Target: a bacterial SnoaL-like polyketide cyclase.

Target sequence: MTTVRELIGKFETMINTADEALAAELIAEDAIFYAPTQPEPLKGSKGYLAIVYMMRSAFSDVQWHLEDCVAEQDKIAVCWTCTGTHDGNFMGHPATNKSFKVRCMNFYELRNGKFISDIGCPDILGILIQTGMIQP

Starting nanobody, numbered sequentially along the chain: QVQLVESGGGLVQSGDSLRLSCTASGRSIRAFIMGWYRQAPGKRRELVADISYDDDTNYADSVKGRFTISRDNTKDTVYLQMNSLKPEDTAVYYCNARNNWLLDDYWGKGTQVTVSS

Predicted starting complex, target first:
Amino acid sequence: MTTVRELIGKFETMINTADEALAAELIAEDAIFYAPTQPEPLKGSKGYLAIVYMMRSAFSDVQWHLEDCVAEQDKIAVCWTCTGTHDGNFMGHPATNKSFKVRCMNFYELRNGKFISDIGCPDILGILIQTGMIQP
Amino acid sequence: QVQLVESGGGLVQSGDSLRLSCTASGRSIRAFIMGWYRQAPGKRRELVADISYDDDTNYADSVKGRFTISRDNTKDTVYLQMNSLKPEDTAVYYCNARNNWLLDDYWGKGTQVTVSS
């Protein structure tokens, strides 16, 4: 698990800093990712970073913190805590300047030590409610 | 929020070239599909070209081979190189930044391009 912890630690650094070189090191060029309302898939390290930049455009201080992970062979399940402040447009809502703290669950697949897919379940509803973008 | 400022428009003759620039402030253009639209008097606004996060491009048929869109993420700037200009290219050209996931759709105020025969 030391190797998995090292890999996820680099991944955590990459998403928290939008590090383009680290993203290219970690993510296969043919990797495929999907964003919730985006009909076209996002590809490779640039595609993954586009998701990070999307989050940063709404939450300029967004951060992910590793809570736990489990791995078997070429699969890694990760529990993140995600925090941020709503200081930009998000899903048609202008900034509320309120903060959130939610859980994000991700299921990653690897090929030859590089990420090739990410099935994520971010708590978007929690973000919307905690920031006051919607009322429950 | 994102502010978009276009520059580089003007009056030129048929066959000339112009390069439009659009500089964004507020947020990185890496989050958006960046595009150029144009609107001639009495016409609907139409897409000229767009460029995605991975530099994949789309062009209107009327400008293919003559116009080139590009981006410089370090300057938060998108460009439109317009070669072999024709009088029918006369329009106000608008910079656009959009992201369907965030429902963000930002427009510049536009820059006039006029091509005389």

All structures and outcomes below are computed predictions, and none has been checked by experiment.

## Trial 1: Position 27

Arg27Asn, in the binder's CDR1, leaves the modelled interface about as good as before. Arg27 forms a salt bridge with target Asp87, hydrogen-bonds to the backbone of target Ser57 and Asp87, and rests against Ser57. The shorter asparagine keeps only the packing, which suggests that these polar links add little net benefit, perhaps because water competes for them. The starting design remains the template, the best design so far.

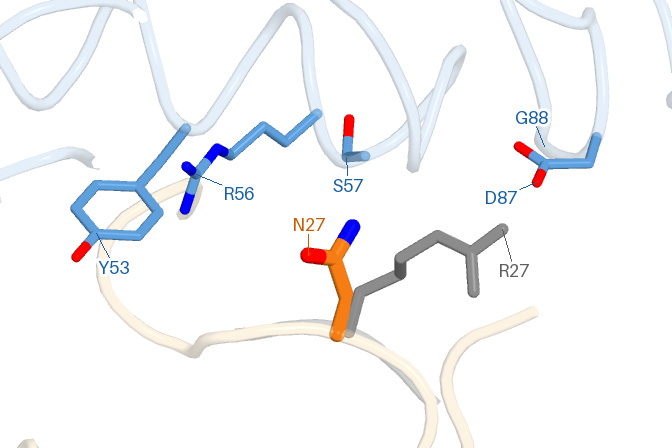
Arg27Asn near target Ser57 and Asp87, with the old side chain in gray, the new one in orange and target residues in blue. Only one of the repeated predictions is pictured each time, with dashes for its possible hydrogen bonds; the text counts only contacts that most of the models share.

## Trial 2: Positions 54 and 102

Asp54Thr + Leu102Asn gives a predicted gain. In CDR2, Thr54 packs against target Lys46, which the aspartate only grazed. In CDR3, Asn102 replaces leucine's packing on target Met54 with a hydrogen bond to its backbone. It adds contact with target Asn89 and keeps Phe90 and Gly92, though a backbone bond to Met91 goes. Binder Tyr53 meanwhile shifts from target Lys43, Lys46 and Gly47 toward Met54. Either mutation could be responsible, and both enter the template.

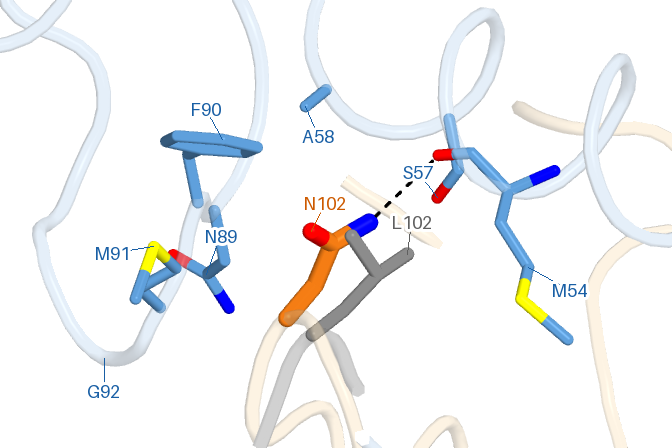
Leu102Asn among target Met54, Asn89, Phe90 and Gly92.

## Trial 3: Positions 30, 32 and 103

The calculation strongly disfavors Arg30Ser + Phe32Ala + Leu103Ile. In the template, Arg30 pairs with target Glu20 and lies against target Tyr53, Phe32 brushes target Ser57, and Leu103 covers target Met91 and Gly92. The variant cannot be placed reliably, so its contacts are unknown. Removing two large CDR1 side chains may cost both the salt bridge and support for the loop. The template is kept.

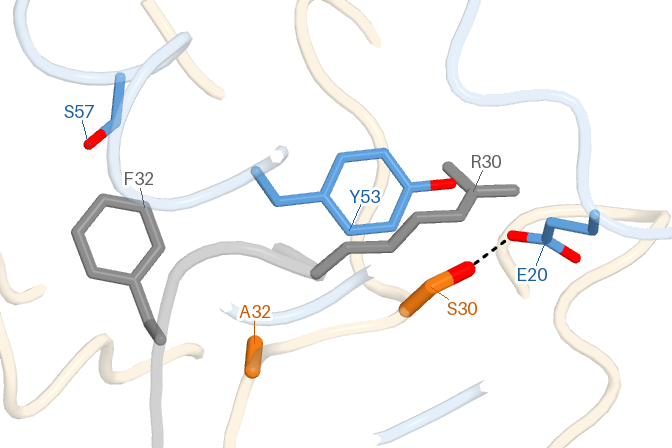
Arg30Ser and Phe32Ala with target Glu20, Tyr53 and Ser57.

## Trial 4: Positions 32, 54 and 104

With Phe32Asn + Thr54Val + Asp104Ser, the nanobody is far less likely to bind, by the model. The mutations remove an aromatic ring near target Ser57, a hydroxyl beside target Lys46, and the carboxylate of a residue that hydrogen-bonds to target Ser57 and Asn89. No trustworthy complex emerges to show which loss matters, and none of the three is carried forward.

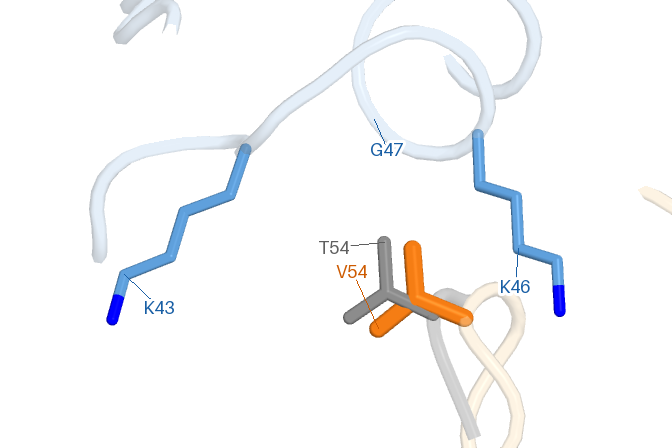
Thr54Val beside target Lys43, Lys46 and Gly47.

## Trial 5: Position 52

Ser52Gly improves the modelled interface. Neither serine nor glycine makes a lasting contact with the target, so contacts do not explain the result. Glycine allows backbone angles that other residues resist, and it may let CDR2 settle more comfortably. Gly52 joins the template.

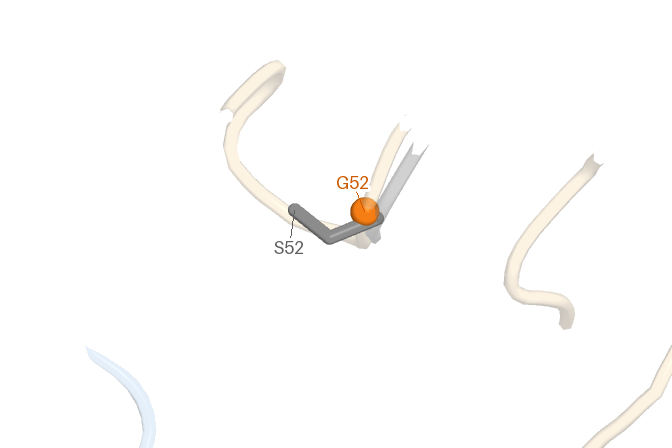
Ser52Gly, with no target residue near enough to be drawn.

## Trial 6: Position 53

Tyr53Met makes no appreciable difference to the prediction. Methionine retains the tyrosine's contacts with target Ala50 and Met54 but loses Leu42, while binder Asn99 gains contact with target Met54. A flexible nonpolar chain appears to serve this hydrophobic patch about as well as a ring. The template keeps its tyrosine.

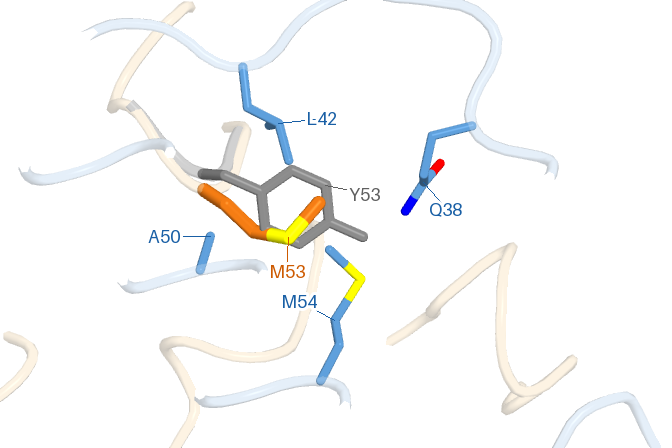
Binder Tyr53Met with target Leu42, Ala50 and Met54.

## Trial 7: Positions 30, 53 and 106

Arg30Gln + Tyr53Glu + Tyr106Arg brings a large predicted loss. Gln30 still leans on target Tyr53 but lacks the charge for a salt bridge with Glu20. Glu53 hardly reaches target Ala50 and Met54, a nonpolar surface ill suited to a carboxylate, and Arg106 gives up the hydrogen bond to target Asn89. Any of these could contribute. New bonds from binder Asn99 and Asn102 to target Ser57 do not compensate, and the template stands.

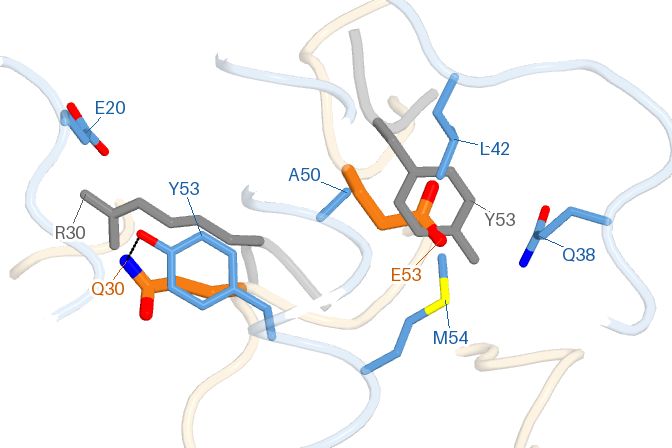
Tyr53Glu and Arg30Gln with target Glu20, Ala50, Tyr53 and Met54.

## Trial 8: Positions 100 and 101

The modelled interface deteriorates sharply with Asn100Tyr + Trp101Thr. Trp101 spreads across target Ala35, Pro36, Ile51, Met54, Met55 and Phe90, whereas the small threonine here only skims Pro36, Thr37 and Met54. Tyr100 packs on target Gln38 and Leu42, going beyond asparagine's faint contact, but binder Thr54 leaves target Lys46 and binder Asn102 loses its bond to target Met54. In this variant, the new contacts seem too little to replace the lost packing. The template is unchanged.

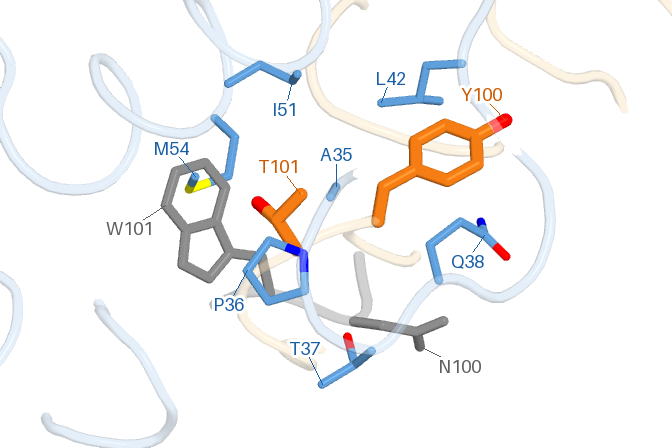
Trp101Thr and Asn100Tyr with target Pro36, Gln38, Leu42 and Met54.

## Trial 9: Positions 31, 54 and 104

Ala31Val + Thr54Trp + Asp104Asn is heavily disfavored by the calculation. In the template, Ala31 sits against target Tyr53, Thr54 meets target Lys46, and Asp104 hydrogen-bonds to target Asn89. Added bulk at 31 or 54 may disturb this fit, but that is conjecture because the model finds no dependable arrangement for the variant. All three mutations are dropped.

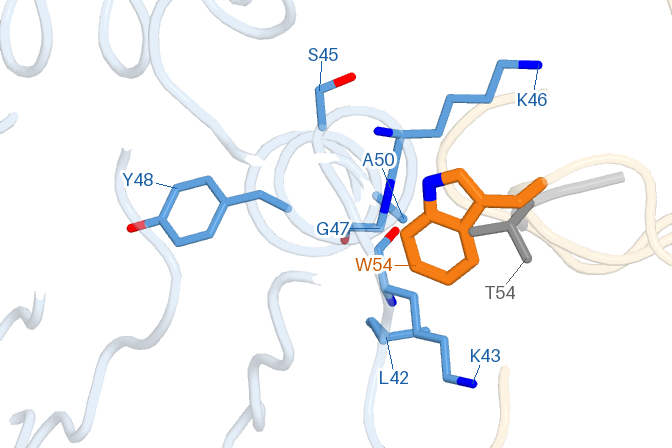
Thr54Trp, overlaid on the template's pose, near target Lys43, Lys46 and Gly47.

## Trial 10: Positions 28 and 101

Ser28Lys + Trp101His makes binding much less likely, by the model. Lys28 touches target Tyr53 as serine did. His101 hydrogen-bonds to the backbone of target Pro36 and packs on Pro36 and Met54, but gives up Ala35, Ile51, Met55 and Phe90. The smaller, more polar ring is the likelier cause, although the lysine is not tested separately. Neither is adopted.

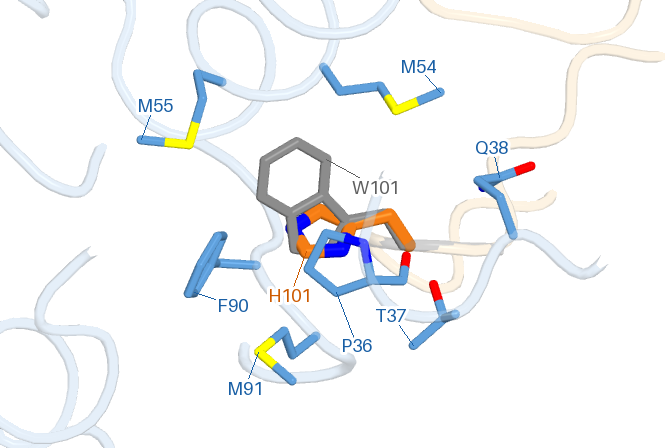
Trp101His with target Pro36, Met54, Met55 and Phe90.

## Trial 11: Positions 27 and 106

For Arg27Val + Tyr106Arg, the predicted loss is large. Val27 holds none of arginine's contacts with target Ser57 and Asp87, and Arg106 again fails to reproduce tyrosine's hydrogen bond to target Asn89. Since asparagine is tolerated at 27, suspicion falls on position 106, though valine also loses the Ser57 packing that asparagine preserves. The template stays as it is.

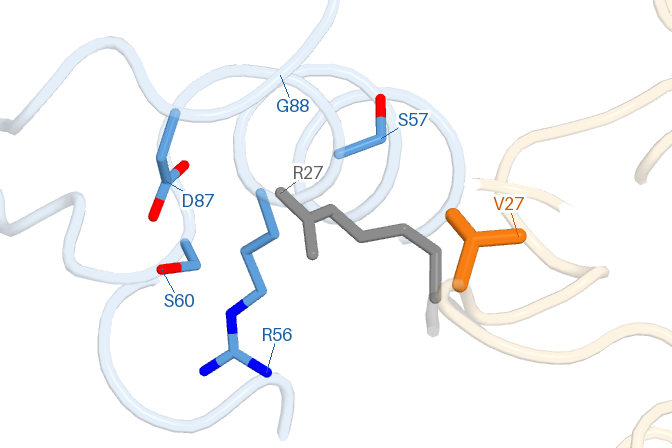
Arg27Val near target Arg56, Ser57 and Asp87.

## Trial 12: Position 31

Ala31Ile alone causes the modelled interface to deteriorate severely. Isoleucine keeps alanine's contact with target Tyr53 and extends to Ser57, while binder Arg27 loses its packing on that serine and its links to target Asp87. Those Asp87 links appear dispensable in trial 1, so a more plausible reading is that the branched side chain crowds CDR1 against the target helix. Ala31 is retained.

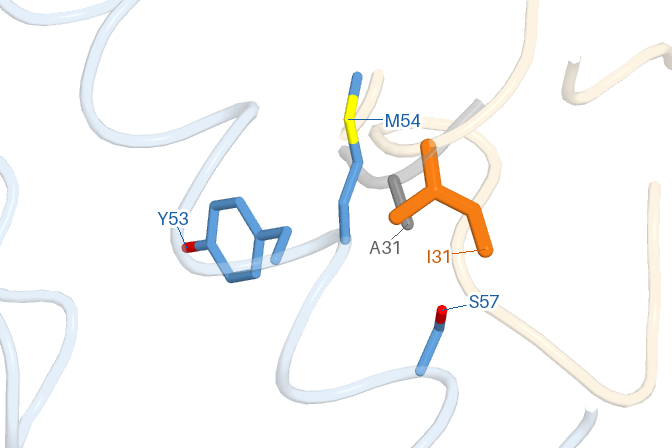
Ala31Ile against target Tyr53, Met54 and Ser57.

## Trial 13: Position 54

Thr54Tyr is disfavored by the calculation. Where threonine packs only on target Lys46, tyrosine also reaches Leu42, Lys43 and Gly47 and hydrogen-bonds to the Lys43 backbone. These richer contacts do not account for the outcome. Accommodating the ring may carry a cost in strain or desolvation, and Thr54 stays in the template.

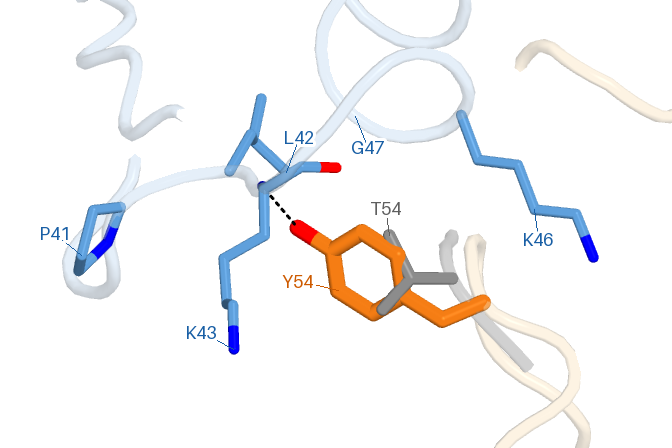
Thr54Tyr alongside target Leu42, Lys43, Lys46 and Gly47.

## Trial 14: Positions 30, 31 and 103

Arg30Ser + Ala31Gly + Leu103Asp produces a steep predicted loss. Ser30 cannot bridge to target Glu20, Gly31 lacks the methyl group that rested on target Tyr53, and Asp103 trades leucine's packing on target Met91 and Gly92 for a glancing contact with Gly92. Binder Tyr106 also loses its bond to target Asn89. The damage may well be shared between CDR1 and CDR3, and the variant is set aside.

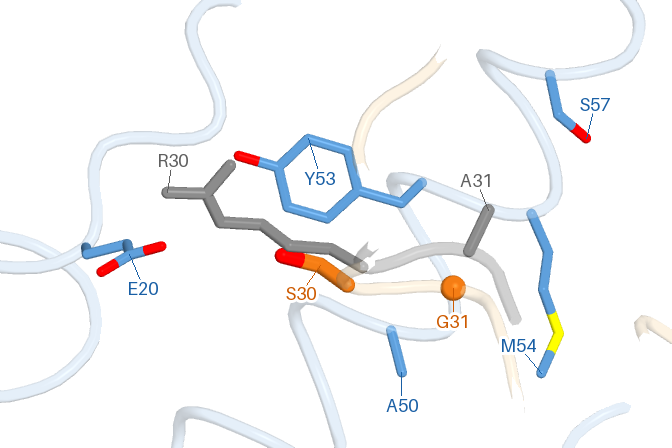
Arg30Ser and Ala31Gly with target Glu20, Ala50, Tyr53 and Met54.

## Trial 15: Positions 27 and 30

By the model, Arg27Pro + Arg30Ser is less likely to bind than the template. Pro27 still packs on target Ser57 and Ser30 on target Tyr53, but the salt bridges to Asp87 and Glu20 vanish, along with binder Tyr106's bond to target Asn89. In light of trial 1, the Glu20 bridge is probably the more valuable of the two, though proline may also constrain the loop. Both arginines remain.

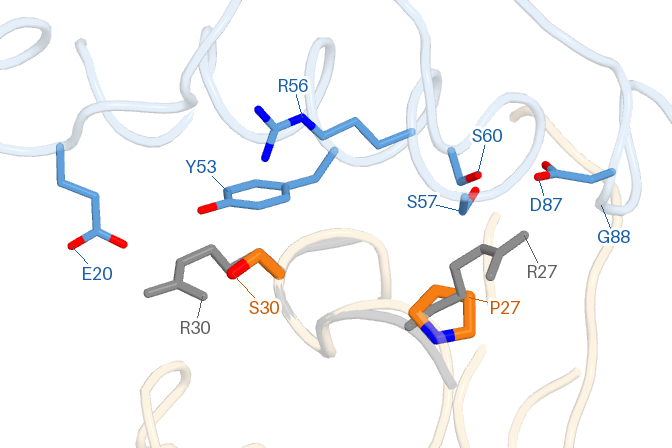
Arg27Pro and Arg30Ser with target Glu20, Tyr53, Ser57 and Asp87.

## Trial 16: Positions 100, 101 and 104

Asn100Tyr + Trp101Thr + Asp104Gln is favored by the calculation and becomes the template. Whereas Asn100 only grazed target Gln38, Tyr100 lies along Thr37, Gln38 and Pro39 and bonds to Thr37 through its backbone. Thr101 covers less than tryptophan but holds target Met54 and Phe90 and pairs backbone to backbone with Met91. Gln104 packs on target Asn89 in place of aspartate's hydrogen bond, and binder Asn99 gains contacts with target Met54 and Ser57.

Only Asp104Gln separates this variant from that of trial 8, so it turns a large predicted loss into a gain, perhaps by letting CDR3 seat differently. Whether it would help alone is unknown.

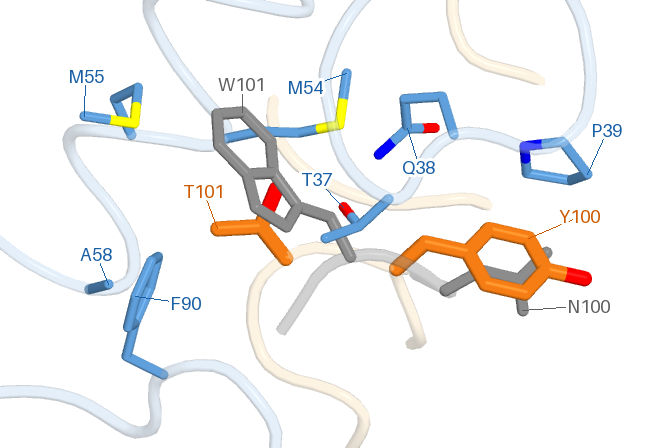
Trp101Thr and Asn100Tyr with target Thr37, Gln38, Pro39, Met54 and Phe90.

## What this target wants

The best design overall carries Ser52Gly + Asp54Thr + Asn100Tyr + Trp101Thr + Leu102Asn + Asp104Gln. It shows a large predicted gain over the start, and its interface is modelled with confidence.

Final sequence: QVQLVESGGGLVQSGDSLRLSCTASGRSIRAFIMGWYRQAPGKRRELVADIGYTDDTNYADSVKGRFTISRDNTKDTVYLQMNSLKPEDTAVYYCNARNYTNLQDYWGKGTQVTVSS

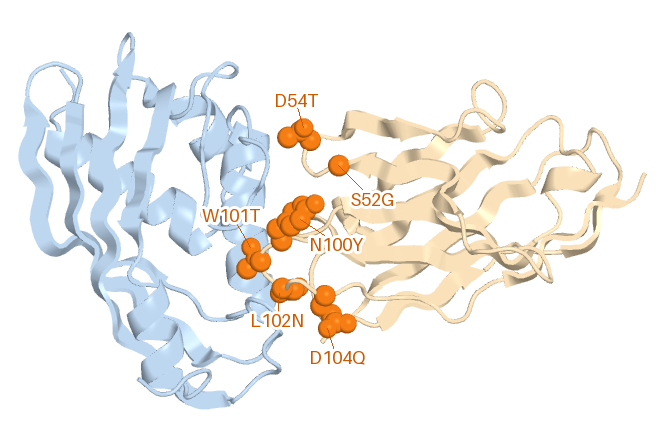
The whole final complex, with the target in pale blue, the binder in pale orange and side chains that differ from the start as orange spheres.

In CDR1, the predictions favor a small alanine at 31 against target Tyr53 and, on evidence from combined mutations, a positive arginine at 30 facing target Glu20. Position 27 tolerates asparagine. In CDR2 they favor glycine at 52, tyrosine or methionine at 53 over target Ala50 and Met54, and a compact threonine at 54 beside target Lys46.

In CDR3, the favored designs cover target Met54 and Phe90 from position 101, using either tryptophan or a threonine accompanied by Tyr100 and Gln104. They engage the target loop from Asn89 to Gly92 with a polar Asn102, a nonpolar Leu103 and a hydrogen-bonding Tyr106.

The predictions argue against bulk at binder positions 31 and 54 and, less directly, against charge at 53, 103 and 106 or loss of Phe32. They also suggest judging CDR3 mutations together, since the effect of one can depend on its neighbors.